# Nanobody variants against BamD

The target is the bacterial outer membrane protein assembly factor BamD: MWGRAHQDQQLPKDERHSQEQRKRFLKRMAPLLYAGLVGLSLLLTTLAAPQGNVSRGPLLDPRSPELERAARHDLEVARFYIKRKKWKAAEGRLQAIVRDHPAFSRIAEVYFLLGEVYRHTGRRDLAIELYSRVIEEFPTHEFAEQARERLRSMGASPTKGGA

The starting binder is a 119-residue nanobody (VHH): QVQLQESGGGLVQPGGSLRLSCAASGFTFGHFSMSWVRQAPGEGREWVSSISSNGRSIYYADSVKGRFTIARDNVKNTLYLLMDSLKSDDTAVYYCARQFMLTGVFTSWGQGTQVTVSS

This is the structural model for those sequences.
């Protein structure tokens, strides 16, 4: 299952998709993500079904040098693909960072670049979602300011949900 | 502070129907994909359905396809799950969740509403 999605397959969805309850194979896991086929991967660190930061107790800074180096490598590869307009390849690398390195020190940049990839590939609503996440999670970051500018230019400036 | 509050659960006989609602606040609801997830006693959480931020992409788990309908109202900031033809296997706590990009990664959860299907 997982994978993602085309009109019906990108996100592993029904036969759309998905192939796959794979993961959940057991625990359900947990989520992963979607790389490919069968979306397996995924979600490996999800065995404990990590939904919050609580399961990372003594690892309050899960930015070990090895993890940071791996995520930085994928980010540089993604930036290379973006420069060459290889949008799908960039997307895959950026998604892998989000899946495998959620505490990456440059995660705000990763979300913003994913938004740029979706904007350049005509997936307006996905781009809006990513920009909004940057603004919400990192409101004073330089990429949040860029995300606000993108939303404004797209006619999608954020509003707080009702009260 | 993201807040999601589910309601509409209850006890129902097999074959019955329920409508769940989820009131969202603290974020721009219309910018985010949303999902329903359920958890039966002693089980892990199981994805039920997802809907994209603009409502145009909708997905269902095979176990509920054809019986459940997800919908959203971006004016009222509310997510819905219409459940028909309920079976005992549908007994669970149902959670409204904000999903990261339809990826199966959930970033915020409500408190859940109990649905019990029993004769």
């Amino acid at each position: 299952m997982w994978g993602r999605a085309h009109q019906d397959q990108q996100l592993p969805k029904d036969e759309r998709h998905s192939q796959e309850q794979r993961k959940r194979f057991l625990k359900r896991m947990a989520p992963l993500l979607y790389a490919g086929l069968v979306g397996l991967s995924l979600l490996l660190t999800t065995l404990a079904a990590p939904q919050g930061n609580v399961s990372r107790g003594p690892l309050l800074d899960p930015r070990s040098p090895e993890l940071e180096r791996a995520a930085r490598h994928d980010l540089e590869v993604a930036r290379f693909y973006i420069k060459r307009k290889k949008w799908k390849a960039a997307e895959g690398r950026l998604q892998a960072i989000v899946r495998d390195h959620p505490a990456f020190s440059r995660i705000a940049e990763v979300y913003f670049l994913l938004g740029e990839v979706y904007r350049h590939t005509g997936r307006r609503d996905l781009a809006i979602e990513l920009y909004s996440r940057v603004i919400e999670e990192f409101p004073t970051h330089e990429f949040a300011e860029q995300a606000r500018e993108r939303l404004r230019s797209m006619g999608a400036s954020p509003t707080k949900g009702g009260a | 502070q993201v807040q999601l509050q589910e309601s509409g659960g209850g006890l129902v006989q097999p074959g019955g129907s329920l409508r769940l609602s989820c009131a969202a606040s603290g974020f721009t609801f219309g910018h985010f994909s949303m999902s329903w997830v359920r958890q039966a006693p002693g089980e892990g959480r199981e994805w039920v359905s997802s809907i994209s931020s603009n409502g145009r992409s909708i997905y269902y788990a095979d176990s509920v396809k054809g019986r459940f309908t997800i919908a959203r109202d971006n004016v009222k900031n509310t997510l819905y799950l219409l459940m028909d033809s309920l079976k005992s296997d549908d007994t669970a706590v149902y959670y409204c969740a904000r999903q990261f990009m339809l990826t199966g990664v959930f970033t915020s959860w409500g408190q859940g509403t109990q649905v019990t299907v029993s004769s």

Numbering is sequential along each chain, not an antibody scheme. The site on BamD includes a loop running from V54 to L60, the region around V98 to A103, and a charged helical face bearing E129, R133, E136 and E137, followed by F138. All structures and binding effects described here are computed, not measured. Each candidate is made from, and compared with, the baseline, meaning the best design so far.

## F100V/T103M

In simulations of the complex, F100V/T103M binds less favorably than the starting baseline. Both mutations lie in CDR3. Neither design has a reliable modelled position on BamD, so contacts cannot explain the difference.

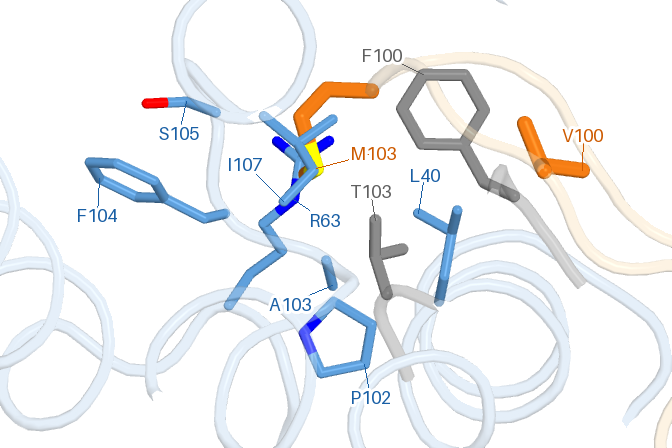
F100V/T103M near BamD P102, A103 and F104, with the old binder overlaid on the new pose (old side chains gray, new ones orange, target residues blue). In every panel, a dashed line is a polar contact in that particular model; the discussion ignores those that don't recur across predictions.

## R98Y/M101W

The R98Y/M101W complex is predicted to be less tight than the baseline's. These CDR3 mutations add aromatic bulk, but the binder's placement remains uncertain and offers no structural explanation. The starting design stays.

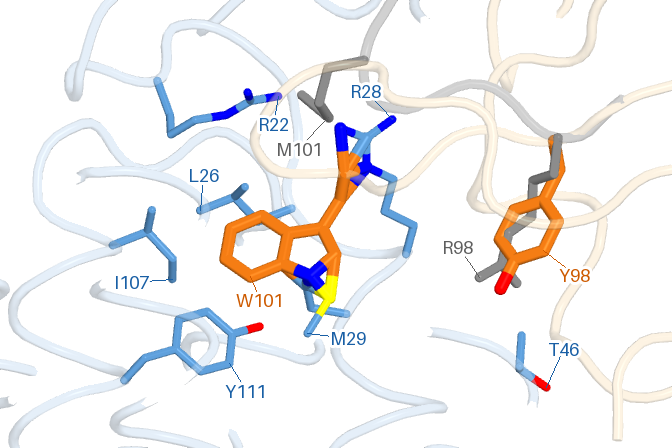
R98Y/M101W with BamD R22, L26, I107 and Y111, the old binder overlaid on the new pose.

## N54S/M101S

As a result of N54S/M101S, predicted affinity increases, and this candidate becomes the baseline. The binder now takes a well-defined position. Its S54, in CDR2, makes no lasting contact, while S101, in CDR3, grazes BamD P102, R133 and E137. A smaller residue at 101 may let CDR3 settle against the target, but neither mutation is tested alone.

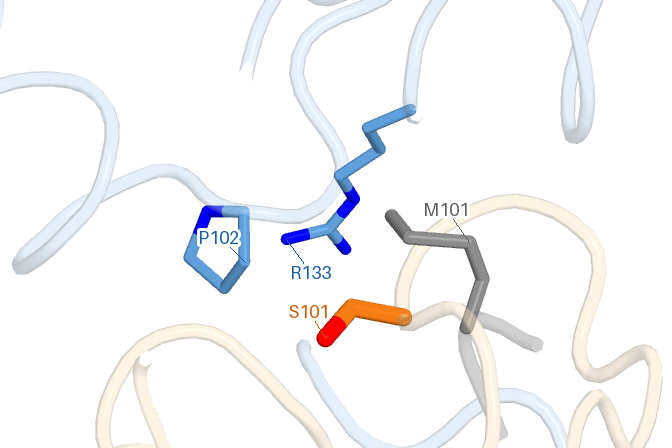
M101S with BamD P102 and R133, the old binder overlaid on the new pose.

## G104R

G104R strongly destabilizes the modelled complex and is dropped. In the baseline, G104 of CDR3 forms a backbone-to-backbone hydrogen bond with BamD G57. With arginine, the binder has no reliable placement. Such a bond brings the main chains close together, possibly leaving no room for a long, charged side chain.

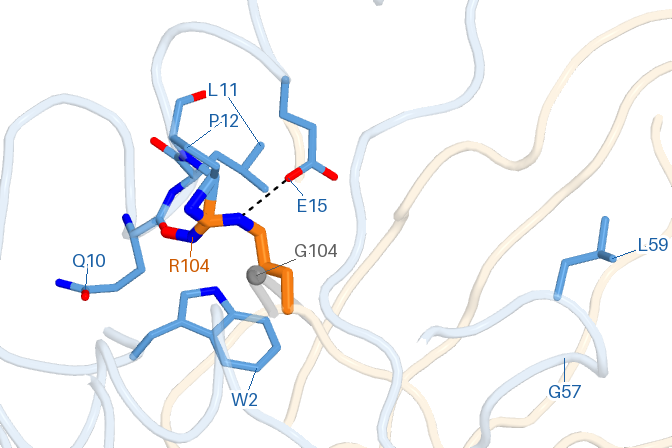
G104R with BamD E15, G57 and L59.

## G104W

Between the baseline and G104W, the better predicted binder is the baseline, by far. The defined pose, with its backbone bond to BamD G57, is again lost. Tryptophan is uncharged, so charge alone is unlikely to be the problem at this position.

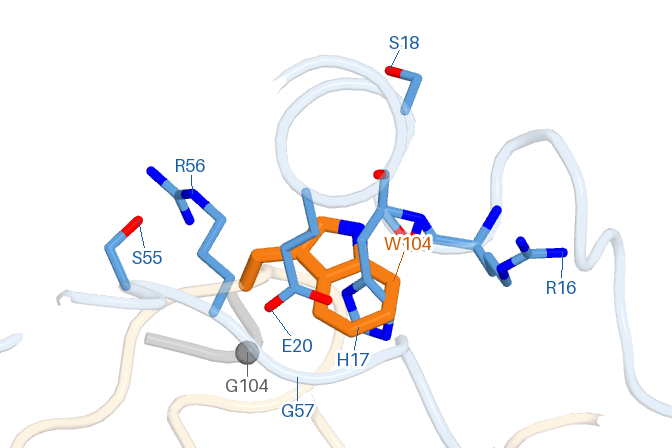
G104W overlaid on the earlier pose, with BamD S55, R56 and G57.

## F27R/R98E

In simulations, F27R/R98E binds about as favorably as the baseline, which is kept. In CDR1, F27 only brushes BamD E129, whereas R27 rests against L126. In CDR3, R98 grazes BamD E136 and G161, whereas E98 forms a salt bridge with R133.

The pose shifts, bringing binder T28 against BamD E129 and binder S101 against P102, and binder T107 gains a hydrogen bond to E136. These additions bring no net predicted benefit, perhaps because exposed polar groups must give up water to pair.

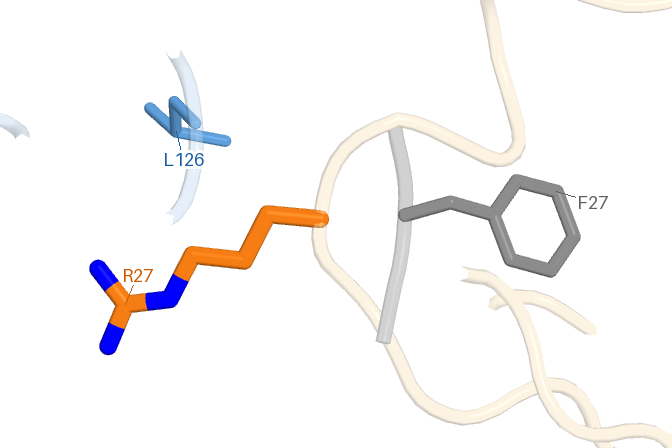
F27R with BamD L126, the old binder overlaid on the new pose.

## G104A

The G104A complex is predicted to be less tight than the baseline's. The penalty is smaller than with arginine or tryptophan, yet even a methyl group leaves the binder without a dependable pose in place of its pairing with BamD G57. Glycine stays.

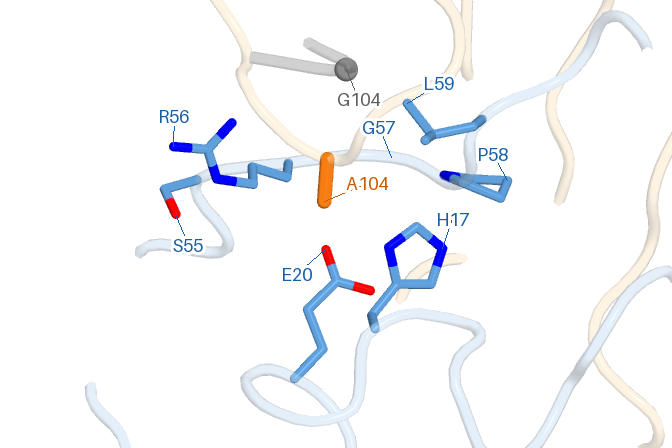
G104A overlaid on the earlier pose, with BamD S55 through L59.

## G104S

With G104S, computed affinity falls sharply. Serine is small and can form hydrogen bonds, but it too fails to preserve a clear pose against BamD G57. Binder position 104 probably needs either the close approach or the backbone angles that glycine allows.

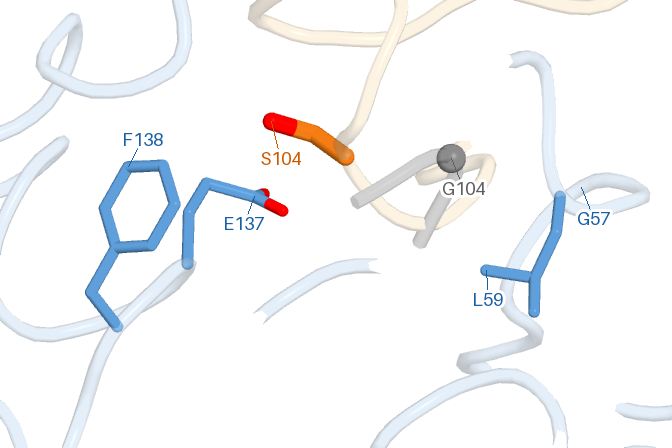
G104S with BamD G57, L59, E137 and F138.

## S101D/L102G

S101D/L102G greatly destabilizes the predicted complex and is not kept. In the baseline's CDR3, S101 lightly touches BamD P102, R133 and E137, and L102 nestles against the nonpolar A103, I107 and F138. The candidate cannot be placed reliably. Glycine removes a hydrophobic side chain, and aspartate may be repelled by BamD E137, so either could be responsible.

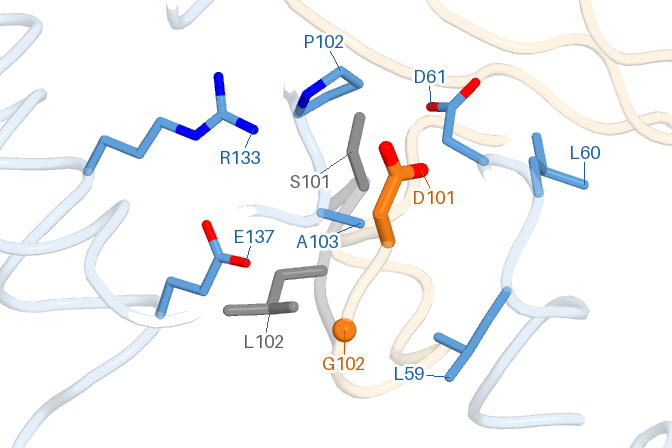
S101D/L102G overlaid on the earlier pose, with BamD P102, A103, R133 and E137.

## F100L

Of the baseline and F100L, neither is the clearly better predicted binder, so F100 stays. This CDR3 phenylalanine lies across BamD R133, E136 and E137, while leucine packs only against E137. The pose shifts and binder S101 settles onto BamD P102, which may offset the lost packing.

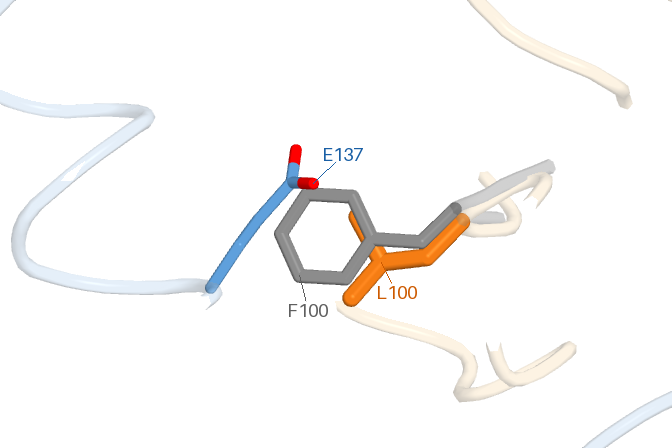
F100L with BamD E137, the old binder overlaid on the new pose.

## S50L/Y59V

In simulations, S50L/Y59V binds about as well as the baseline and is not carried forward. Binder S50 and Y59, both in CDR2, sit against BamD P58 and L60. L50 keeps that packing, V59 loses steady contact, and a shift in pose brings binder S101 onto BamD P102. Gains and losses may cancel.

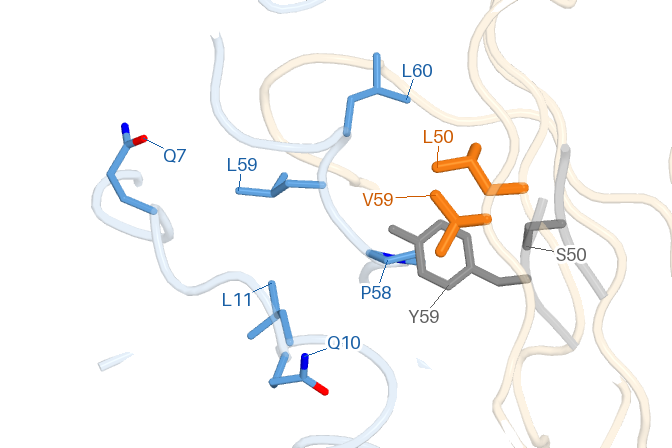
S50L/Y59V with BamD P58, L59 and L60.

## Y59L/F100V

The Y59L/F100V complex is predicted to be tighter than the baseline's, and this candidate becomes the new baseline. Binder L59 packs against BamD P58 and L60, as tyrosine does. Binder V100 reaches BamD E137 but gives up R133 and E136, and in the shifted pose binder S101 meets P102. Leucine may suit the nonpolar loop patch better than tyrosine, though this comparison alone cannot separate the mutations.

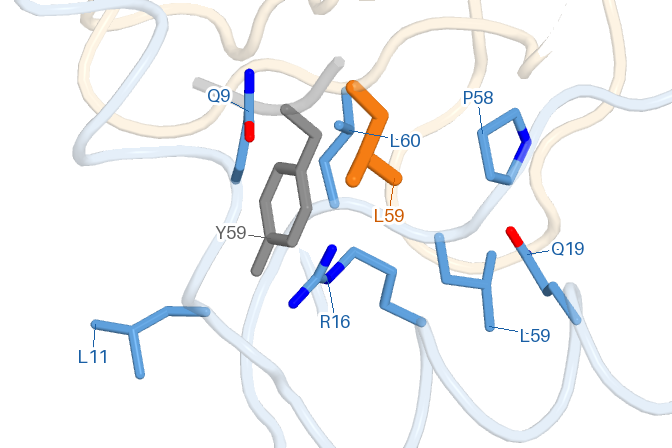
Binder mutation Y59L with BamD P58, L59 and L60.

## T107D

As a result of T107D, predicted affinity drops steeply, so threonine stays. T107, in CDR3, rests against BamD E136, and with aspartate the binder's position becomes uncertain. Repulsion between neighboring carboxylates is a plausible cause.

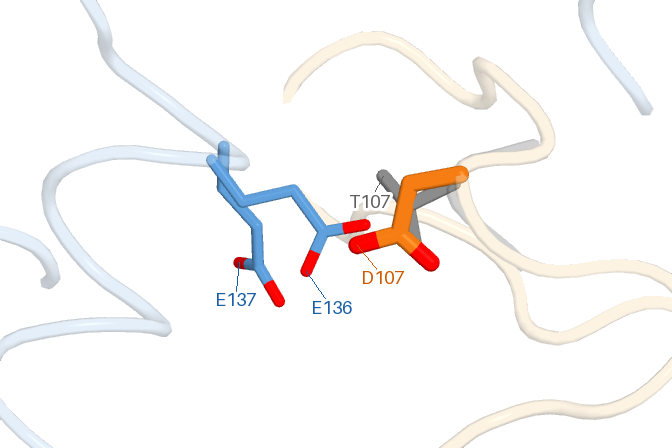
T107D overlaid on the earlier pose, with BamD E136 and E137.

## V100F

V100F strongly stabilizes the modelled complex and joins the baseline. Where valine reaches only BamD E137, the restored phenylalanine spans R133, E136 and E137, probably covering the aliphatic stems of these charged side chains. As the pose shifts, binder T28 gains a hydrogen bond to BamD E129 and binder R56 a salt bridge with BamD D100, while binder R98 loses its salt bridge with E136.

This candidate differs from the earlier N54S/M101S baseline only by Y59L. The predicted gain of Y59L/F100V therefore appears to come from leucine, despite the valine.

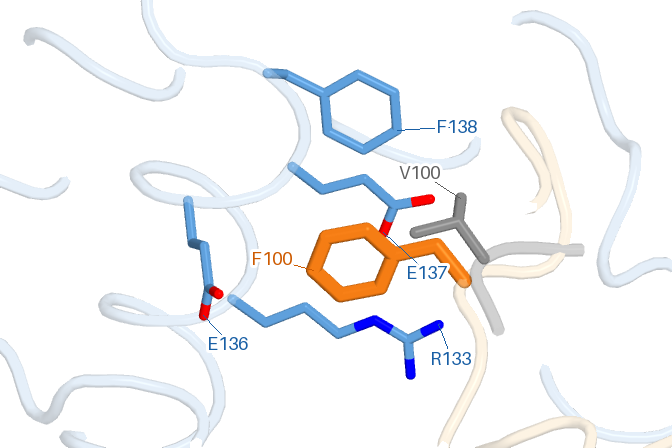
V100F with BamD R133, E136, E137 and F138.

## F100D/S108N

Between the baseline and F100D/S108N, the baseline is by far the better predicted binder. In CDR3, D100 only grazes BamD E137, and N108 loses the light contact of S108 with BamD G161 and G162.

CDR1 also moves: T28 trades its hydrogen bonds from BamD E129 to E136, F27 gains a backbone bond with BamD G162, and H31 leaves BamD V98. Replacing a ring with a carboxylate beside glutamates is the likely problem, although S108N may contribute.

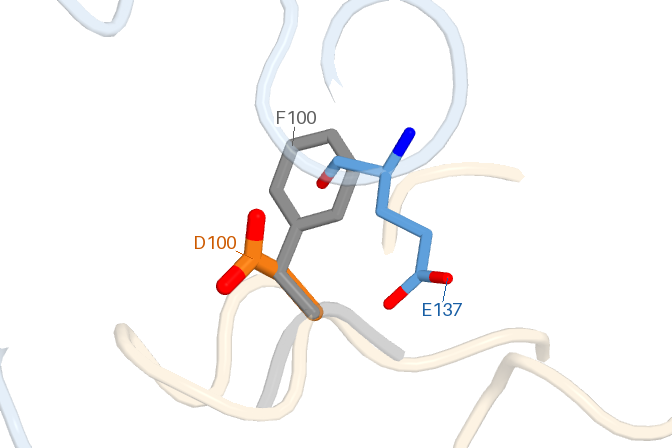
F100D with BamD E137, the old binder overlaid on the new pose.

## The resulting design

The best design overall is N54S/Y59L/M101S, reached with the V100F candidate. It is predicted to bind far better than the start, with a confidently modelled interface.

Its sequence is: QVQLQESGGGLVQPGGSLRLSCAASGFTFGHFSMSWVRQAPGEGREWVSSISSSGRSILYADSVKGRFTIARDNVKNTLYLLMDSLKSDDTAVYYCARQFSLTGVFTSWGQGTQVTVSS

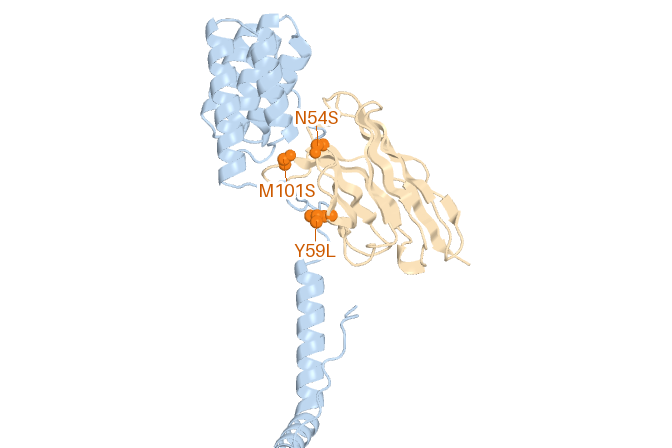
The whole final complex, with BamD pale blue, the binder pale orange and the side chains of N54S/Y59L/M101S as orange spheres.

## What BamD wants from a binder

The predictions favor a CDR3 that pairs its backbone with the BamD loop. Binder T103, G104 and F106 hydrogen-bond to BamD R56, G57 and S55, respectively, with V105 and F106 packing alongside. Position 104 calls for glycine. Further along, BamD P58 and L60 are covered by a binder patch of W47, S50, S52, S57 and L59, and leucine is favored over tyrosine at binder position 59.

Against the charged helix, the predictions favor a large hydrophobic residue at binder position 100: phenylalanine does far better than valine, and leucine is comparable to phenylalanine in the one background tried. A small S101 against BamD P102 and a hydrophobic L102 against A103 and F138 also appear suitable, though that evidence comes from paired mutations. Binder T28 and R56 add polar links to BamD E129 and D100, but neither is varied.

The models argue against adding a side chain at binder position 104 or stripping the one at 102. They also disfavor aspartate near BamD E136 and E137, most directly at binder position 107 and, in paired mutations, at 100 and 101.